# Designing a nanobody against a DUF4168 domain-containing protein

The nanobody covers a mostly helical surface of its target, a DUF4168 domain-containing protein from Flavobacteriaceae. There, a hydrophobic patch borders a helix rich in glutamate and glutamine. All structures and binding outcomes described here are computed, not measured.

Target: MTFRTKKFAGFFLFFALTATTLFAQADQAKVTDAELNKFAAVFQQMRMMNQEVQQKMAQVVAEEEMEIQRFNQIHKAQLDPAVEVETTEEEEEAYEEIVAEIEEVQLEFQENIQENVEKSGLTMERYKQIATRLQTDAELQQRLKDTFQK

Starting binder: QVQLQESGGGLVQAGGSLRLSCTTSGFPLSVGLSSWFRQAPGEEREFVGEIGSSAGKTRYADSVKGRFTISRDNAKNTFYLQMNSLKTEDTAVYYCARNTFYTLSDVFSNDYDPWGQGTQVTVSS

Co-folded model of the target and the binder:
């Protein structure tokens, strides 16, 4: 069994871009200025949260004295039985503590994104559609940039 | 390859209880978030609640807090939605879904994949 991960540049792009798979084939309605304003507000909040969370994640891994690459190796073996990794008892304990902290942060993040998108007036599906379009639509990227400069 | 299957839907009277199950295959339940969503006719799919596989922490939509409880049994690769004090507005197709991170760089994906096929819950007055 092959484990596949789509990796995009940076945490920020990673979140926005992973919303794309549901609508990659769909013919999408034009993004209105009103929708783009709502999207921009959510997007800016998510960007700030991602920066805070990246710092928190680095602290969690560093506190357990584990290298990030080593954590990712151990984690991949948890997700894919075809992947083998030898671990020490200390590494297993560190891994379990890191995962528990990550899940807590992940739950908080999911609650915040849900709340912010709902408060914006976008549905989560529409938010994901706009994020998908931004991967390939240079005009929309520019319109978003202009929105941030207002 | 990873599959989710809901069961336990049906017709129930208002004020009653129902327990849904979601059985997973192809991925271990021991890592990631396990979630319930619902969709009423003509509505967008809405979040109901979710549980973490490691620490077992939960979160719920405000509309169901205090009435619904999510639990898991990692050995059976199954997680549950216990629905109590059901109201007619709880009538919907209920879906289970998973949100698993693959590296530290993708922890904050709002990508729920896979999804179950849905089970109907109908609450009659």
């Amino acid at each position: 069994m092959t484990f596949r991960t789509k990796k995009f540049a940076g945490f920020f792009l990673f979140f926005a871009l992973t919303a794309t798979t549901l609508f990659a084939q769909a013919d999408q309605a034009k993004v209105t200025d009103a929708e783009l304003n709502k999207f921009a507000a959510v997007f800016q909040q998510m960007r700030m949260m991602n920066q805070e969370v990246q710092q928190k994640m680095a602290q969690v891994v560093a506190e357990e004295e584990m290298e990030i690459q080593r954590f990712n190796q151990i984690h991949k073996a948890q997700l894919d039985p075809a992947v083998e990794v030898e671990t020490t008892e200390e590494e297993e304990e560190a891994y379990e503590e890191i995962v528990a902290e990550i899940e807590e942060v992940q739950l908080e993040f999911q609650e915040n994104i849900q709340e912010n998108v709902e408060k914006s007036g976008l549905t989560m599906e529409r938010y994901k559609q706009i994020a998908t379009r931004l991967q390939t639509d240079a005009e929309l990227q520019q319109r978003l940039k202009d929105t941030f400069q207002k | 390859q990873v599959q989710l299957q809901e069961s336990g839907g049906g017709l129930v009277q208002a004020g009653g209880s129902l327990r849904l199950s979601c059985t997973t295959s192809g991925f271990p339940l021991s890592v990631g978030l396990s979630s319930w969503f619902r969709q009423a006719p003509g509505e967008e799919r809405e979040f109901v609640g979710e549980i973490g596989s490691s620490a077992g922490k939960t979160r719920y939509a405000d509309s169901v807090k205090g009435r619904f409880t999510i639990s898991r049994d990692n050995a059976k690769n199954t997680f549950y939605l216990q629905m109590n004090s059901l109201k007619t507005e709880d009538t919907a197709v209920y879906y289970c879904a998973r949100n698993t991170f693959y590296t530290l760089s993708d922890v904050f994906s709002n990508d729920y994949d896979p999804w179950g096929q849905g089970t109907q819950v109908t609450v009659s007055s």

Residues are numbered sequentially along each chain, not by an antibody scheme. Each variant makes two substitutions in the parent, the best binder so far.

Variant 1. Gly52→Lys in CDR2 and Asp106→Ser in CDR3 give a large predicted loss. In the parent, Gly52 grazes target Glu103 and Leu107, and Asp106 grazes target Phe11. Lysine may be too bulky here, but the variant has no reliable pose to confirm it.

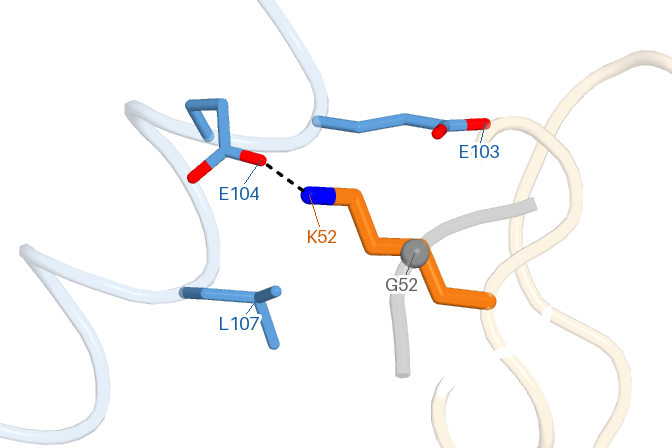
Gly52→Lys beside target Glu103, Glu104 and Leu107, with the old side chain gray, the new orange and target residues blue. These views use one predicted model apiece and draw its polar contacts as dashes; the text goes by what most predictions agree on, which may be fewer bonds.

Variant 2. Val31→Ser in CDR1 with Phe108→Val in CDR3 is predicted to be severely damaging. Val31 makes only light contact, whereas Phe108 rests on target Val53, Met57, Val105 and Phe109. Valine plausibly covers less of this hydrophobic surface, though the new pose is uncertain.

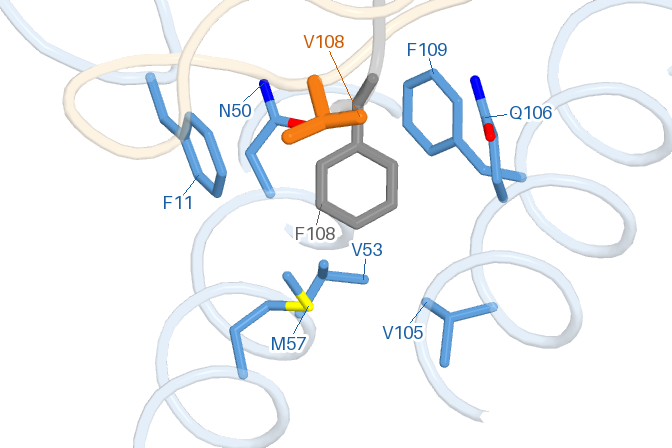
Phe108→Val, overlaid on the parent's pose, with target Val53, Met57, Val105 and Phe109.

Variant 3. Leu104→Phe and Asp111→Asn, both in CDR3, make a poorer predicted binder. Leucine fits against target Met57, Ile68, Phe71 and Ile102; in a shifted pose, phenylalanine keeps only Met57 and Ile102, suggesting that shape matters alongside hydrophobicity. Binder residue 111 loses a faint contact with target Thr18.

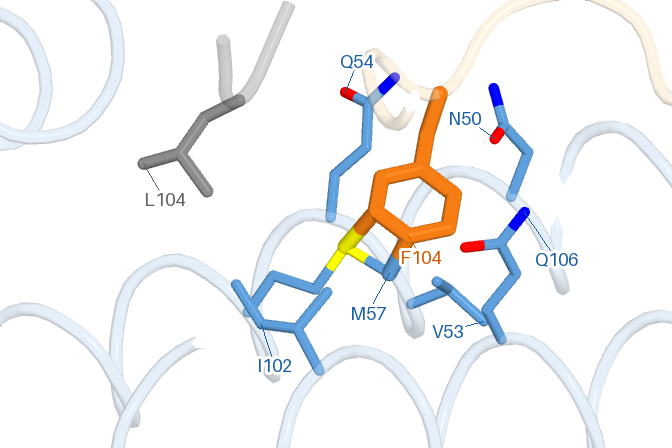
Leu104→Phe with target Met57 and Ile102, the parent overlaid on the new pose.

Variant 4. With Gly32→Lys in CDR1 and Tyr102→Val in CDR3, the modelled interface deteriorates sharply. Gly32 skims target Glu103, while Tyr102 lies against target Phe3 and Leu79. Valine may lack the ring's reach, but the variant cannot be placed with confidence.

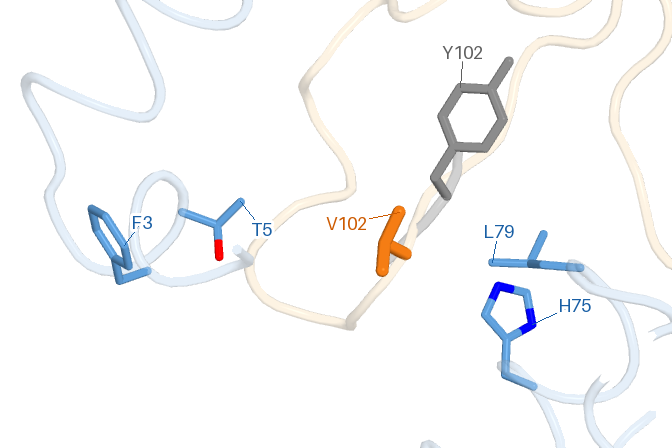
Tyr102→Val with target Phe3, His75 and Leu79.

Variant 5. Val31→Ala and Leu104→Gly bring a predicted loss. The binder shifts and Ala31 meets target Gln78, but Gly104 only brushes target Gln54 and Asn72. Removing leucine from the hydrophobic patch is the likelier cost, since glycine has no side chain to bury.

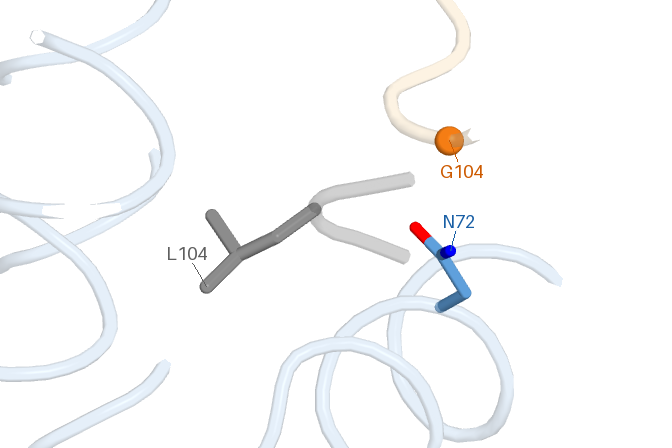
Leu104→Gly with target Asn72, the parent overlaid on the new pose.

Variant 6. Gly32→Arg with Tyr102→Leu is predicted to be damaging. Arg32 gains a backbone hydrogen bond to target Glu103, but Leu102 loses tyrosine's packing on target Phe3 and Leu79. The pose moves, and binder Ser54 and Ser109 lose backbone hydrogen bonds, which may add to the cost.

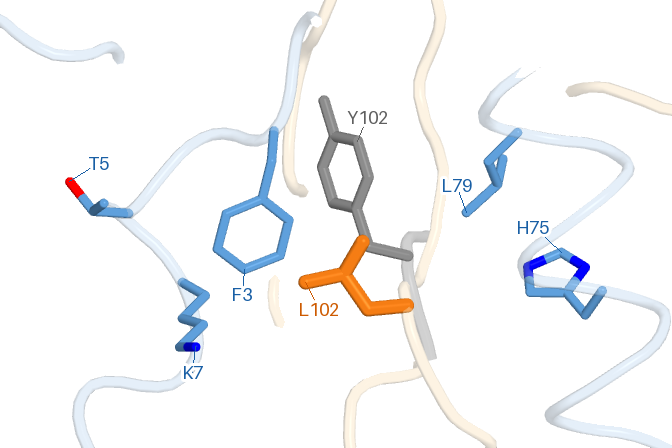
Tyr102→Leu with target Phe3, His75 and Leu79.

Variant 7. Leu33→Thr in CDR1 and Ser105→Asp in CDR3 yield a much poorer predicted binder. Leu33 sits against target Gln106 and Leu107, and Ser105 lies near target Phe11. Threonine offers less nonpolar surface, and aspartate may put charge beside an oily ring; without a dependable pose, both explanations are conjecture.

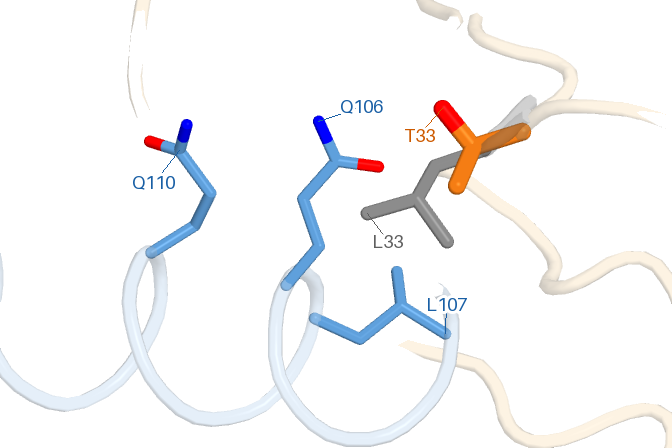
Leu33→Thr with target Gln106, Leu107 and Gln110.

Variant 8. The CDR3 pair Thr100→Val and Asp111→Pro is predicted to be tolerated, without advantage. Binder residue 100 loosens against target Leu79, and residue 111 trades a glancing contact with target Thr18 for one with Phe14. Gains and losses elsewhere appear to balance, and the parent stays.

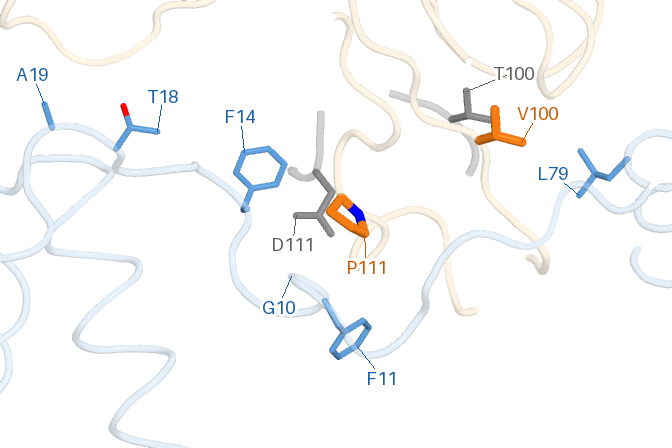
Asp111→Pro and Thr100→Val with target Phe14, Thr18 and Leu79.

Variant 9. After Asn99→Gln and Phe101→Arg in CDR3, the modelled interface deteriorates. In a shifted pose, Gln99 hydrogen-bonds to target Gln106, but Arg101 finds no lasting partner. Phenylalanine had nestled against target Phe71, His75 and Ile102, a largely nonpolar site that probably suits a charged side chain poorly.

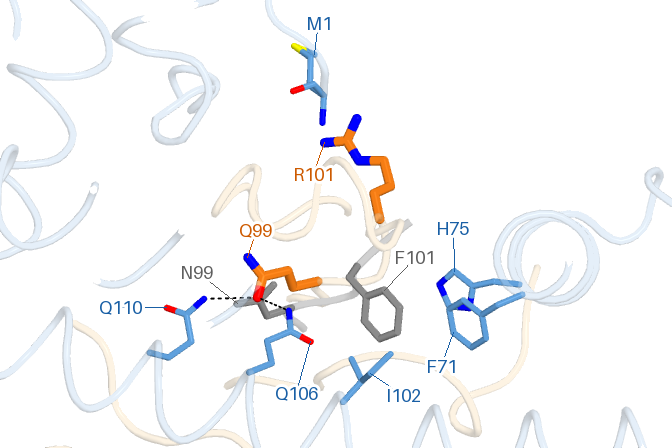
Phe101→Arg and Asn99→Gln with target Phe71, His75, Ile102 and Gln106.

Variant 10. Ser54→Ile in CDR2 and Asn99→Tyr give a predicted gain. Ile54 keeps the backbone hydrogen bond to target Glu103 and extends its packing from target Ala100 to Val99 and Glu103. Where asparagine scarcely reached target Gln106 and Gln110, Tyr99 lies against both and hydrogen-bonds to Gln110. Either larger side chain may fill spare space, and both pass into the new parent.

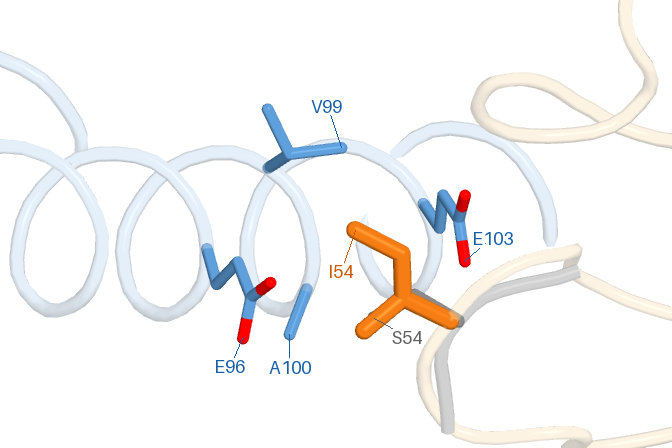
Ser54→Ile with target Val99, Ala100 and Glu103.

Variant 11. Val31→Ile and Phe108→Pro produce a large predicted loss. As the pose shifts, binder residue 31 moves from target Tyr95 and Val99 to His75 and Gln78. Pro108 retains target Val53 and Phe109 but loses Asn50, Val105 and Gln106; its constrained backbone may also distort CDR3.

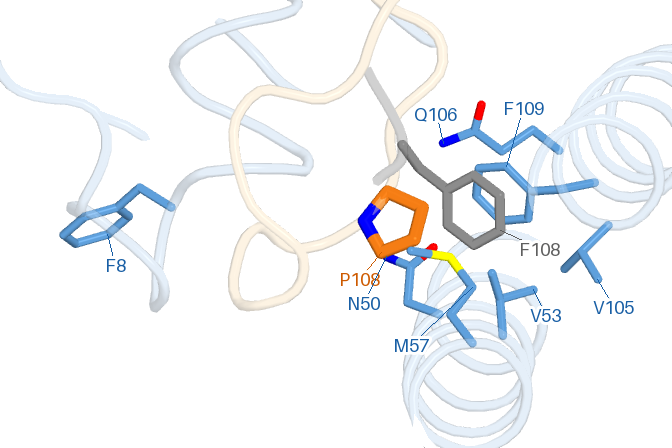
Phe108→Pro with target Asn50, Val53, Val105 and Phe109.

Variant 12. Arg59→Tyr in CDR2 with Tyr112→His in CDR3 makes a poorer predicted binder. Arginine stretches across target Leu107, Gln110 and Glu111 and hydrogen-bonds to Gln114; tyrosine keeps only Glu111. Binder residue 112 loses its packing and hydrogen bond with target Gln110. Both replacements seem to lack the necessary reach.

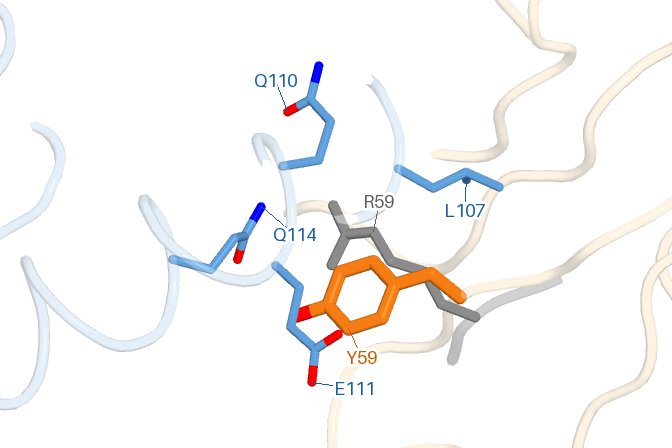
Arg59→Tyr with target Leu107, Gln110, Glu111 and Gln114.

Variant 13. Combining Thr103→Ser and Asn110→Gly in CDR3 is predicted to be damaging. Ser103, a methyl group smaller, loosens against target Asn72, and Gly110 loses faint contacts with target Lys128 and Ala131. The pose shifts and binder Tyr99 parts from target Gln110, so some harm may be indirect.

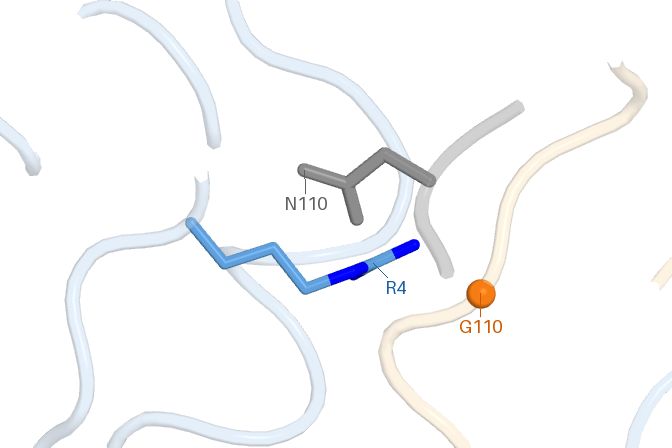
Asn110→Gly with target Arg4, the parent overlaid on the new pose.

Variant 14. With Ala55→Ser in CDR2 and Thr103→Val, the modelled interface improves. Ser55 forms side-chain and backbone hydrogen bonds to target Glu103, which alanine only grazed. In a shifted pose, Val103 settles among target Met57, Ala58, Val61, Ile68 and Phe71, whereas threonine leaned on target Asn72. Exchanging a hydroxyl for a methyl plausibly eases this burial, though neither substitution is isolated. This variant becomes the parent.

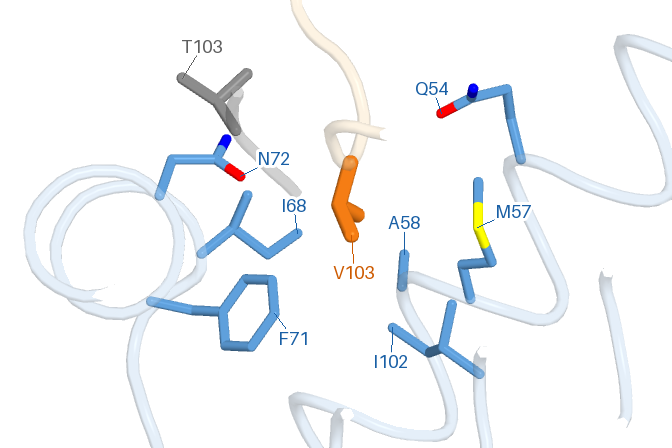
Thr103→Val with target Met57, Ala58, Ile68 and Phe71, the earlier binder overlaid on the new pose.

Variant 15. Ser55→Asp and Asp111→Ser yield a much poorer predicted binder. The pose moves, and Asp55 forfeits the hydrogen bonds to target Glu103 and approaches target Glu104, probably causing repulsion. Ser111 loses aspartate's hydrogen bond to the backbone of target Ala16.

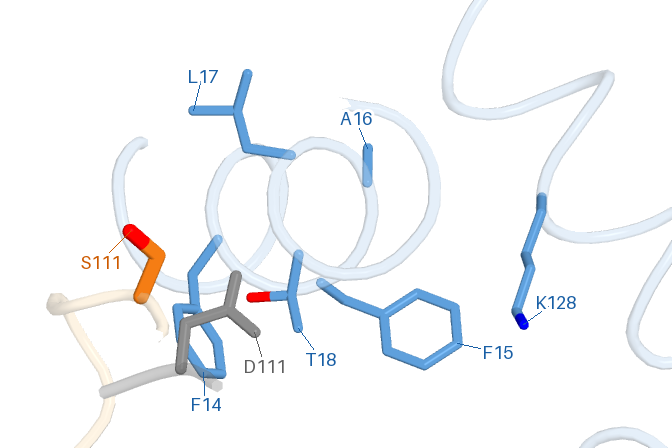
Asp111→Ser with target Ala16, Leu17 and Thr18.

Variant 16. Gly52→Ala with Asp113→Ser in CDR3 leaves predicted binding essentially unchanged. Ala52 presses against target Glu103, but binder Ser55 loses its backbone hydrogen bond there, perhaps cancelling the benefit. Binder residue 113 has no persistent contact in either form. The parent is retained.

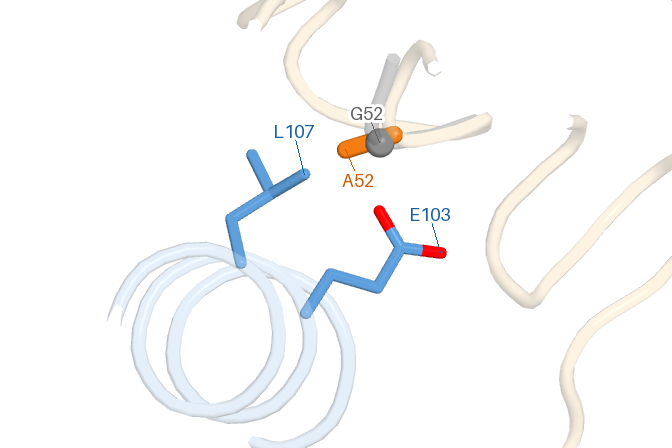
Gly52→Ala with target Glu103 and Leu107.

Variant 17. The CDR1 pair Pro28→Thr and Val31→Ala is predicted to be tolerated, without gain, and is not kept. Thr28 newly brushes target Gln78, while Ala31 gives up valine's close packing on target His75, Gln78, Leu79, Tyr95 and Val99. The contacts do not explain why this costs so little.

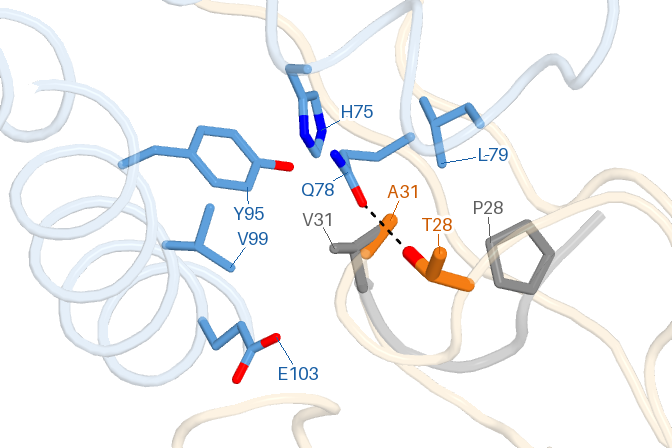
Val31→Ala and Pro28→Thr with target His75, Gln78, Leu79 and Tyr95.

The best design is variant 14, carrying Ser54→Ile, Ala55→Ser, Asn99→Tyr and Thr103→Val. It is a far better predicted binder than the start, and its interface is modelled with confidence.

Final binder: QVQLQESGGGLVQAGGSLRLSCTTSGFPLSVGLSSWFRQAPGEEREFVGEIGSISGKTRYADSVKGRFTISRDNAKNTFYLQMNSLKTEDTAVYYCARYTFYVLSDVFSNDYDPWGQGTQVTVSS

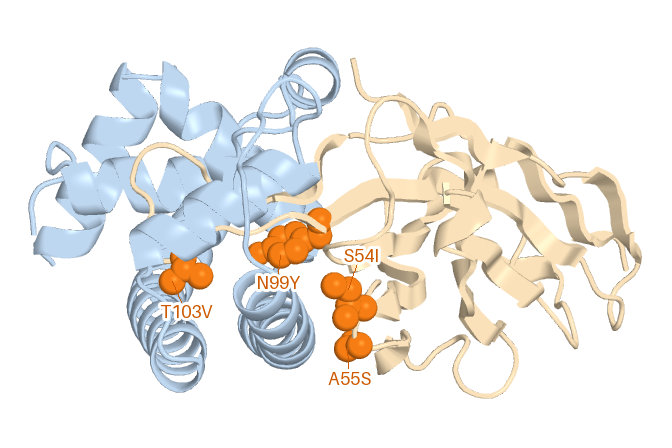
The final complex, with the target pale blue, the binder pale orange and side chains that differ from the start as orange spheres.

Against this target, the predictions favor nonpolar CDR3 side chains on the patch around target Met57, Ile68, Phe71 and Ile102: a compact valine at binder position 103, flanked by Phe101 and Leu104. Along the target helix from Val99 to Gln114, they favor hydrophobic packing from binder Leu33 and Ile54, a small hydrogen-bond donor at 55, tyrosine at 99 and a long, positive arginine at 59, which forms a salt bridge with target Glu111.

They disfavor lysine at binder positions 32 and 52, negative charge at 55, arginine at 101, and removal of the aromatic rings at 102 and 108. Because every substitution was made with a partner, these single-position preferences remain inferences.